Student: The target is the Nudix hydrolase domain of NudC, the NAD-capped RNA hydrolase from Stutzerimonas stutzeri. Its site spans a helix rich in glutamate and arginine, along with neighboring strands and loops.

The target sequence is: PRLSPSMIVLVTRGDELLLARSPRFAPGVYSTLAGYVEPGESVEQCVAREVREEVGVDIHPPQYIASQGWPFPHSLMLGFHAEYAGGEIVPQPEEIEDARWFHIDNLPALPARQSIARYLIELY

The binder, a nanobody, starts as: EVQLVESGGGVVQPGGSLRLSCAASGFRFSFFLMYWYRQAAGIERELIARIYNEDFIYYVDSVKGRFTISRDNSENTMYLQMNSLRAEDTGLYYCAKRLSRLGRPEPEFIWGQGTLVTVSS

The predicted pose of the binder on its target:
């Protein structure tokens, strides 16, 4: 089987993290942003594009942190941190139930500890 | 509500040209990658072209050099200029927008109604 490359990114602004939730998440749970790499773009380009699509903000060039080579699903997920560079949060309607800045001392419910999303948040 | 409305399809002879339009509403059009797919009878939809901006455009090999995708963000409209049309280009042409990856393990799309292109002598 072919692996599909994807990215996951924690967007930061000082002591604040941009986290989002879809209507499909358990109540109160937020996570980092994620997306699939399209043919013909680099992973860095994908990170910037997906952040803009999902929540409407711009970022500085992302920094690669880690990857997840798990068989769930059959994908390779590349993880990044990226600093906020501008724009107001505008969540994609109906797809993103809520997106906001959370202070690192007052985080919402987060994904499972073994997830790459959790790792990116905890490393910061 | 996200809506995509295609237009510009029709009947044309081999070698002819058509220009398709996709009018978009209900989202911040300029922020999104946009896609053209086509579907011939008895075949699954196939990607033919996609566009983010002028520096980020992709075409499948079968249409490269003959089709040109473009967009006008001020009018929330995407275009597909189809030249040198062939019988195998016959099909229903859809524009598409991808749904958010968040909470979705597989890619999902929002589709327009389609516009029919028939290439026949």
């Amino acid at each position: 089987p072919r692996l599909s490359p994807s990215m996951i990114v924690l967007v930061t602004r000082g002591d604040e993290l941009l986290l989002a939730r879809s209507p499909r998440f358990a109540p109160g749970v937020y996570s980092t942003l994620a997306g699939y790499v399209e043919p013909g773009e680099s992973v860095e380009q994908c990170v910037a594009r997906e952040v803009r699509e999902e929540v409407g903000v711009d970022i500085h060039p992302p920094q690669y942190i880690a990857s997840q080579g798990w068989p769930f699903p059959h994908s390779l997920m590349l993880g990044f941190h990226a600093e906020y560079a501008g724009g107001e949060i505008v969540p994609q309607p109906e797809e993103i139930e809520d997106a906001r800045w959370f202070h690192i001392d007052n985080l919402p419910a987060l994904p499972a500890r073994q997830s790459i999303a959790r790792y990116l948040i905890e490393l910061y | 509500e996200v809506q995509l409305v295609e237009s510009g399809g029709g009947v044309v002879q081999p070698g002819g040209s058509l220009r398709l339009s996709c009018a978009a509403s209900g989202f911040r059009f300029s922020f999104f990658l946009m896609y053209w797919y086509r579907q011939a009878a008895g075949i699954e939809r196939e990607l033919i072209a996609r566009i983010y901006n002028e520096d980020f455009i992709y075409y499948v090999d079968s249409v490269k050099g003959r089709f040109t995708i473009s967009r006008d963000n001020s009018e929330n409209t995407m275009y597909l200029q189809m030249n040198s049309l062939r019988a195998e280009d016959t099909g229903l042409y859809y524009c598409a927008k991808r749904l958010s990856r968040l909470g979705r393990p597989e890619p999902e799309f929002i589709w327009g109604q389609g516009t029919l292109v028939t290439v026949s002598s």

How should I read the comparisons?

Tutor: All structures and changes in binding here are predictions, not measurements. Each candidate is compared with the parent, the best design so far. Numbering is sequential, rather than by an antibody scheme.

Student: What happens with Leu102Asp, in the binder's CDR3?

Tutor: Leu102 nestles among the target's Ala20, Arg21, Ser22, Phe25 and Ile96. The candidate ranks far worse. It has no reliable pose to inspect, but a carboxylate probably suits this partly nonpolar pocket poorly, since burying a charge strips away its water.

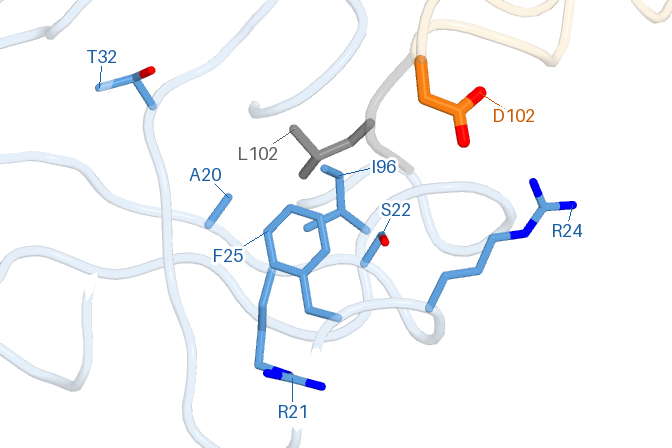
Leu102Asp, with the old side chain gray, the new one orange and target residues blue, including Ala20, Phe25 and Ile96. In every panel, a dashed line is a polar contact in that particular model; the description keeps to bonds found in a majority of the models.

Student: And Tyr58Phe, in CDR2?

Tutor: Tyr58 rests on the target's Pro39. The ranking hardly moves, so tyrosine stays. Phenylalanine keeps that contact, and binder Arg50 also settles against Pro39. The hydroxyl seems to add little.

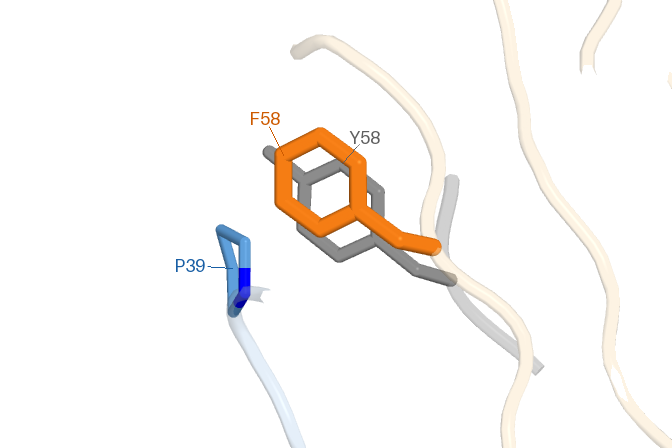
Tyr58Phe beside target Pro39.

Student: What about Leu99His, in CDR3?

Tutor: Leu99 lies against the target's Glu95. This mutation is expected to hurt, and it is dropped. The modelled pose is too uncertain to explain why.

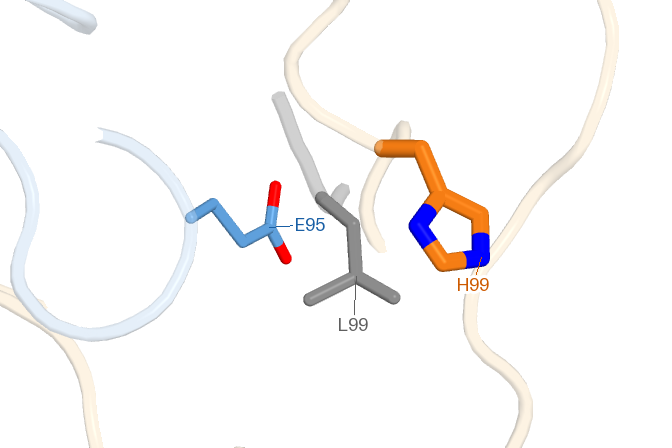
Leu99His beside target Glu95.

Student: How does Phe56Asn fare, in CDR2?

Tutor: Phe56 covers the target's Gly40 and Glu41. The candidate scores far above the parent and replaces it. Asn56 hydrogen-bonds to Glu41, and backbone hydrogen bonds appear between binder Ser30 and target Arg52, and between binder Leu102 and target Arg24. A small amide that donates hydrogen bonds likely suits the acidic neighbor better than a bulky ring does.

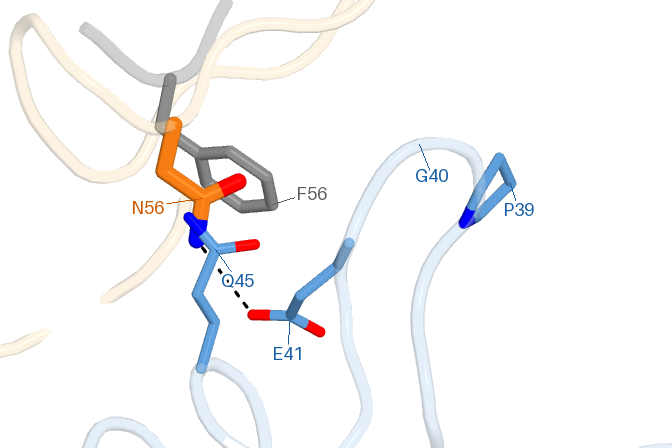
Phe56Asn with target Pro39, Gly40, Glu41 and Gln45.

Student: With Asn56 in place, what does Leu33Ala do in CDR1?

Tutor: Leu33 touches the target's Glu38 and Arg49 and makes a backbone hydrogen bond to its Glu53. By the model, this candidate is more likely to bind, and it becomes the parent. Ala33 keeps only the backbone bond, while binder Arg50 gains packing against Glu38. Binder Tyr58 loses contact with target Gly40, and binder Ser100 its backbone bond to target Glu95. A smaller side chain may leave the surrounding charged groups more room.

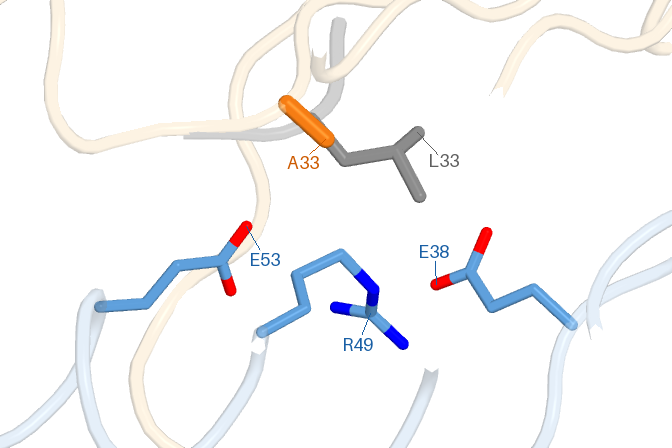
Leu33Ala with target Glu38, Arg49 and Glu53.

Student: What about Tyr35Arg + Arg98Lys?

Tutor: Tyr35, in CDR1, touches and hydrogen-bonds to target Glu38. Arg98, in CDR3, forms salt bridges with target Glu38 and Glu50, near the like charge of Arg49. The pair ranks about level with the parent and is not kept. Arg35 forms a salt bridge with Glu38, and Lys98 preserves the old bridges. Binder Ser100 regains its bond to Glu95, while binder Arg101 and Leu102 lose some packing. Both replacements plausibly suit the acidic surface, though opposing effects could cancel.

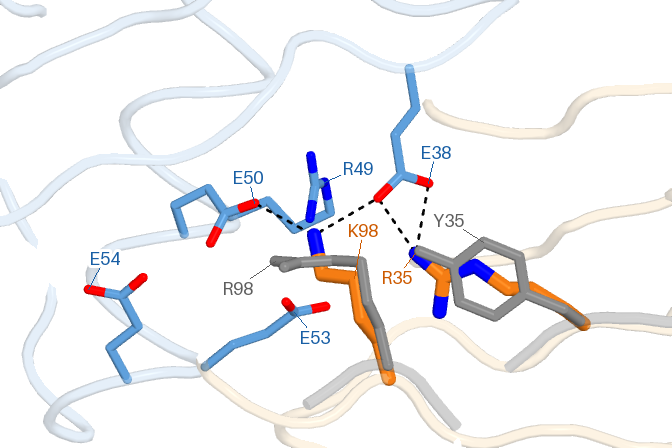
Tyr35Arg + Arg98Lys with target Glu38, Arg49, Glu50, Glu53 and Glu54.

Student: And Tyr52Asn, in CDR2?

Tutor: Tyr52 leans on Arg49 in the target's helix. Asparagine scores far below the parent. No dependable pose emerges, so I can only suggest that a short amide cannot replace the ring's broad surface.

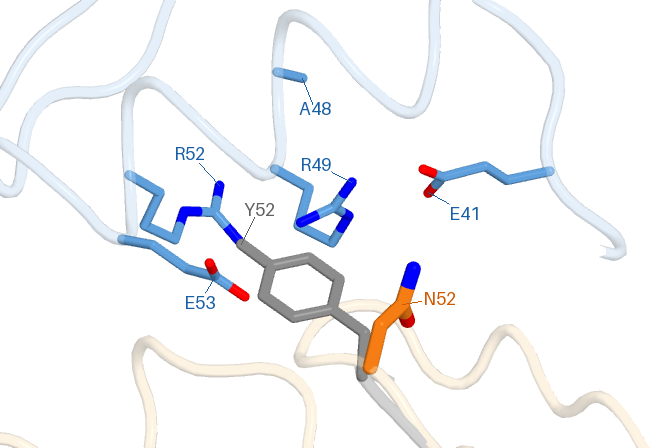
Tyr52Asn with target Glu41, Arg49 and Arg52.

Student: How does Tyr52Gln compare?

Tutor: It replaces the same ring on target Arg49, and it too ranks far worse than the parent. Gln52 still reaches Arg49, but binder Ser30, Asp55 and Asn56 lose their hydrogen bonds to target Arg52, Gln45 and Glu41, respectively. Tyrosine, which stays, may position the loops around it.

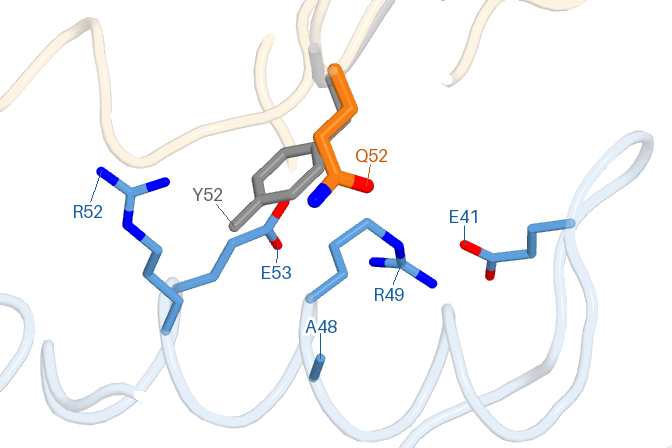
Tyr52Gln with target Glu41, Arg49 and Arg52.

Student: What comes of Ser30Glu + Arg101Val?

Tutor: Ser30, in CDR1, has that backbone bond to target Arg52, while Arg101, in CDR3, lies along target Ala34, Gly35 and Tyr36. Together the mutations are expected to help, and both enter the parent. Glu30 keeps the backbone bond. Val101 touches Tyr36 and adds a backbone hydrogen bond to target Glu54, which also gains a salt bridge from binder Arg98. Binder Phe31 takes over from Arg28 against target Val90, and binder Leu102 loses target Ser22. Compact valine may let CDR3 settle differently, but neither mutation can be credited alone.

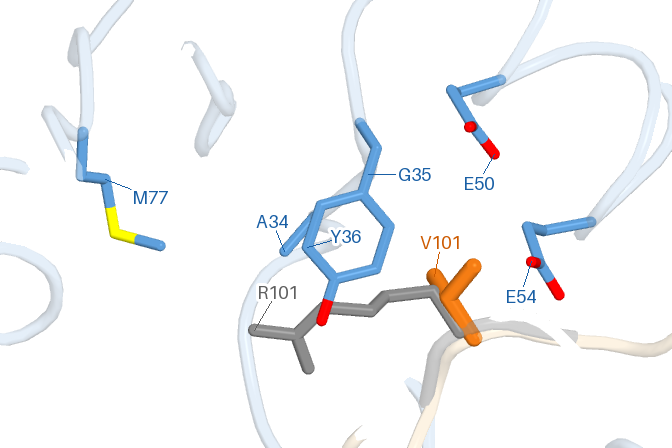
Arg101Val with target Ala34, Gly35, Tyr36 and Glu54.

Student: What does Arg98Tyr do to this parent?

Tutor: Arg98 now pairs with the target's Glu38, Glu50, Glu53 and Glu54. With tyrosine, the model finds binding far less likely, so arginine remains. The ring only grazes the site and the salt bridges vanish, as do binder Arg50's bridge to Glu38 and Val101's bond to Glu54. This acidic cluster appears to need a positive partner, consistent with lysine being tolerated in the earlier pair.

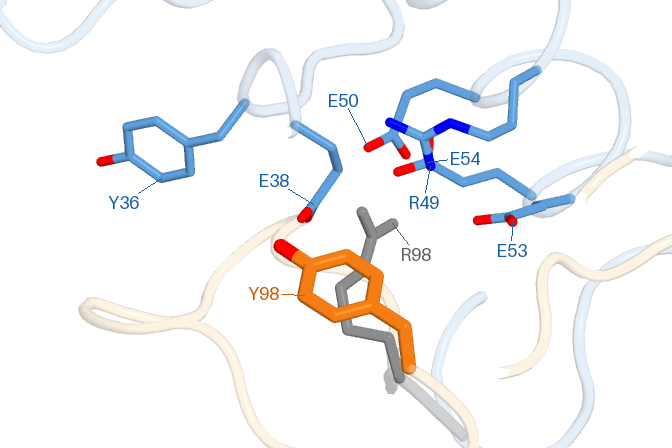
Arg98Tyr with target Glu38, Glu50, Glu53 and Glu54.

Student: And Tyr52Thr?

Tutor: In this parent, Tyr52 both rests on target Arg49 and hydrogen-bonds to target Arg52. Threonine ranks far worse and is set aside. It still touches Arg49, binder Leu47 meets target Pro39, and the binder's own Glu54 pairs with target Arg52. However, the tyrosine's hydrogen bond goes, along with polar links from binder Glu30, Arg50 and Asp55. The smaller residue probably lets the interface shift.

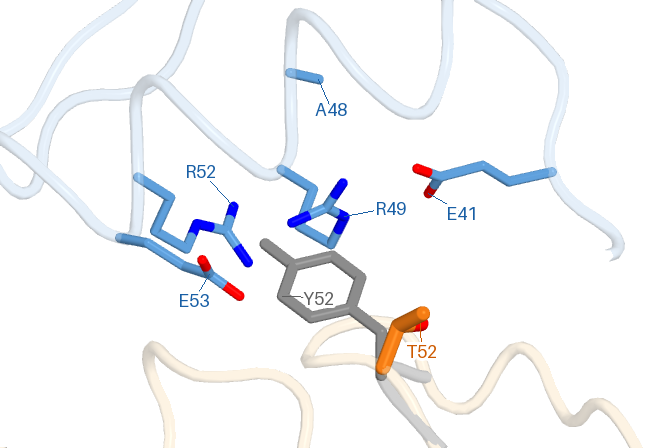
Tyr52Thr with target Ala48, Arg49 and Arg52.

Student: What about Arg28Ile, in CDR1?

Tutor: Arg28 now only brushes the target's Val90. The candidate scores about the same, leaving the parent unchanged. Isoleucine makes equally little contact, which suggests a peripheral position.

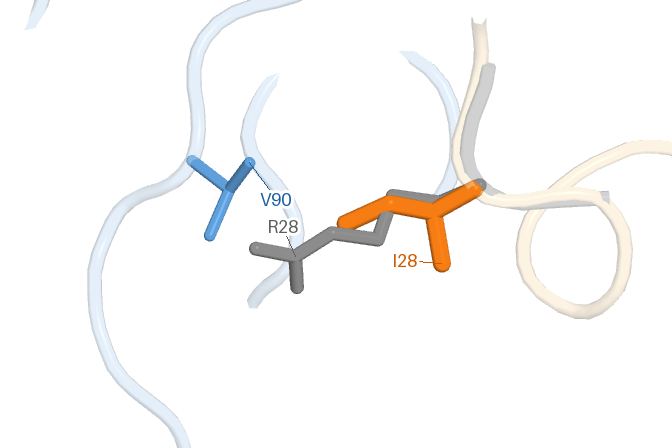
Arg28Ile beside target Val90.

Student: How about Pro105Val, in CDR3?

Tutor: Pro105 makes a backbone hydrogen bond to target Tyr36. The mutation is expected neither to help nor to hurt, and proline stays. Valine loses the bond and merely skims Tyr36, so that bond may contribute little.

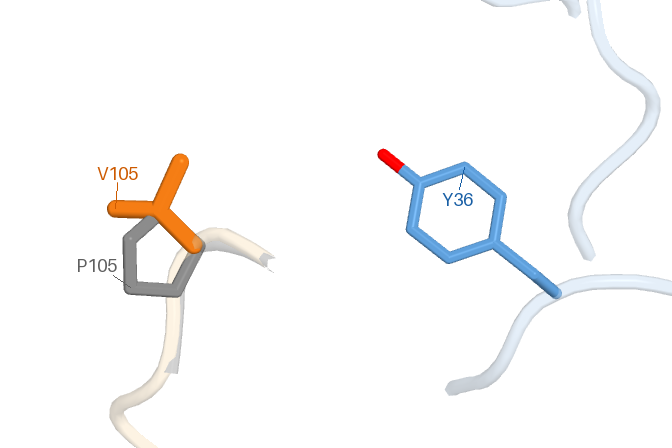
Pro105Val beside target Tyr36.

Student: What happens with Tyr52Glu?

Tutor: Tyr52's partners are again target Arg49 and Arg52. Glutamate scores far below the parent and is not kept. It touches Arg49 but sits near the like charge of target Glu41. Binder Glu30, Arg50 and Asp55 lose polar links, although Leu47 and Asn56 gain contacts. Repulsion may add to the cost, but neutral replacements also fare badly, so losing tyrosine's shape is the likelier common cause.

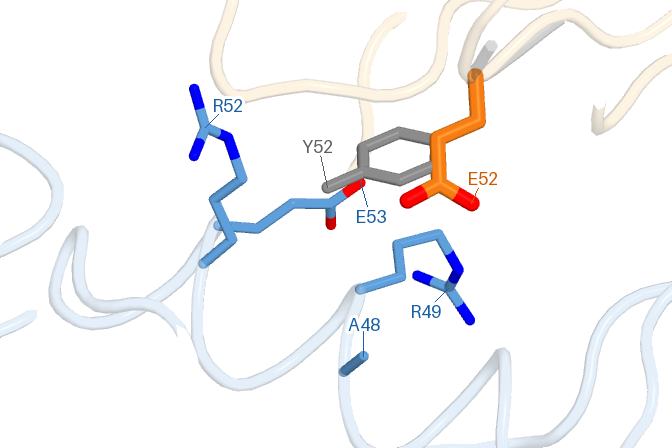
Tyr52Glu with target Ala48, Arg49, Arg52 and Glu53.

Student: And Asn56His + Leu99Gly?

Tutor: Asn56 hydrogen-bonds to target Glu41, and Leu99 lies against target Glu95. The pair ranks worse, so the parent stands. His56 keeps the bond and presses against target Glu41, Gln45 and Arg49, while Gly99 scarcely reaches Glu95. Binder Asp55 and Gly103 lose backbone bonds, and binder Arg98 loses its bridge to target Glu54. Glycine may loosen CDR3, or histidine may crowd its neighbors; their effects cannot be separated here.

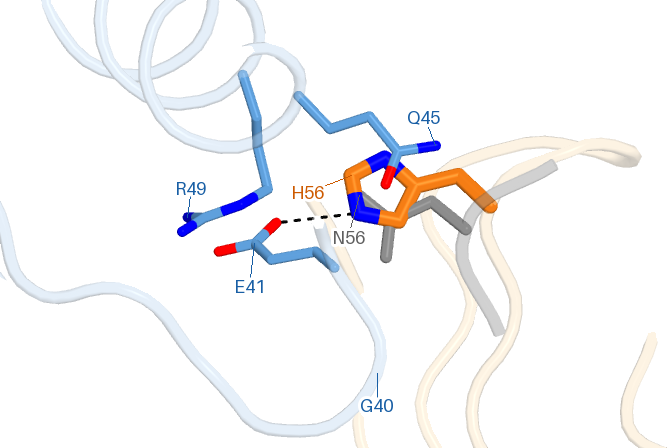
Asn56His with target Gly40, Glu41, Gln45 and Arg49.

Student: Which design ranks best overall?

Tutor: The one carrying Ser30Glu + Leu33Ala + Phe56Asn + Arg101Val. It ranks far better than the start, and its interface is predicted with confidence.

Its sequence is: EVQLVESGGGVVQPGGSLRLSCAASGFRFEFFAMYWYRQAAGIERELIARIYNEDNIYYVDSVKGRFTISRDNSENTMYLQMNSLRAEDTGLYYCAKRLSVLGRPEPEFIWGQGTLVTVSS

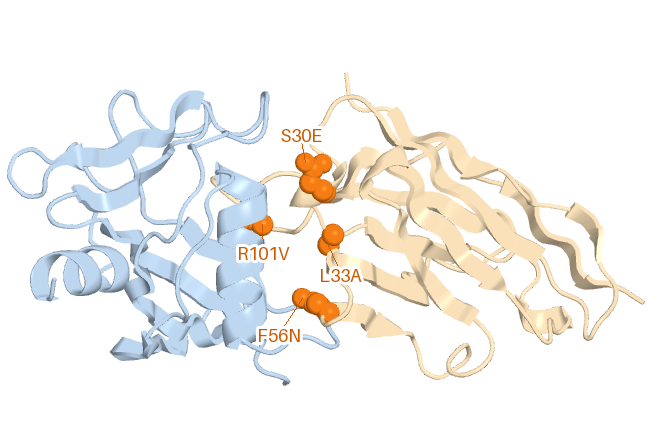
The whole final complex, with the target pale blue, the binder pale orange and side chains that differ from the start as orange spheres.

Student: So what does this target want from a binder?

Tutor: The predictions favor an interface carried by tyrosine at binder position 52 against the helix's arginines, a positive side chain at 98 among the glutamates, and nonpolar leucine at 102 beside target Phe25 and Ile96. They also favor a small hydrogen-bonding residue at binder position 56, alanine over leucine at 33, leucine at 99, and Glu30 together with Val101. Positions 28, 58 and 105 tolerate the replacements tried. The predictions argue against smaller polar or acidic residues at 52, losing the charge at 98, histidine at 99 and an acid at 102.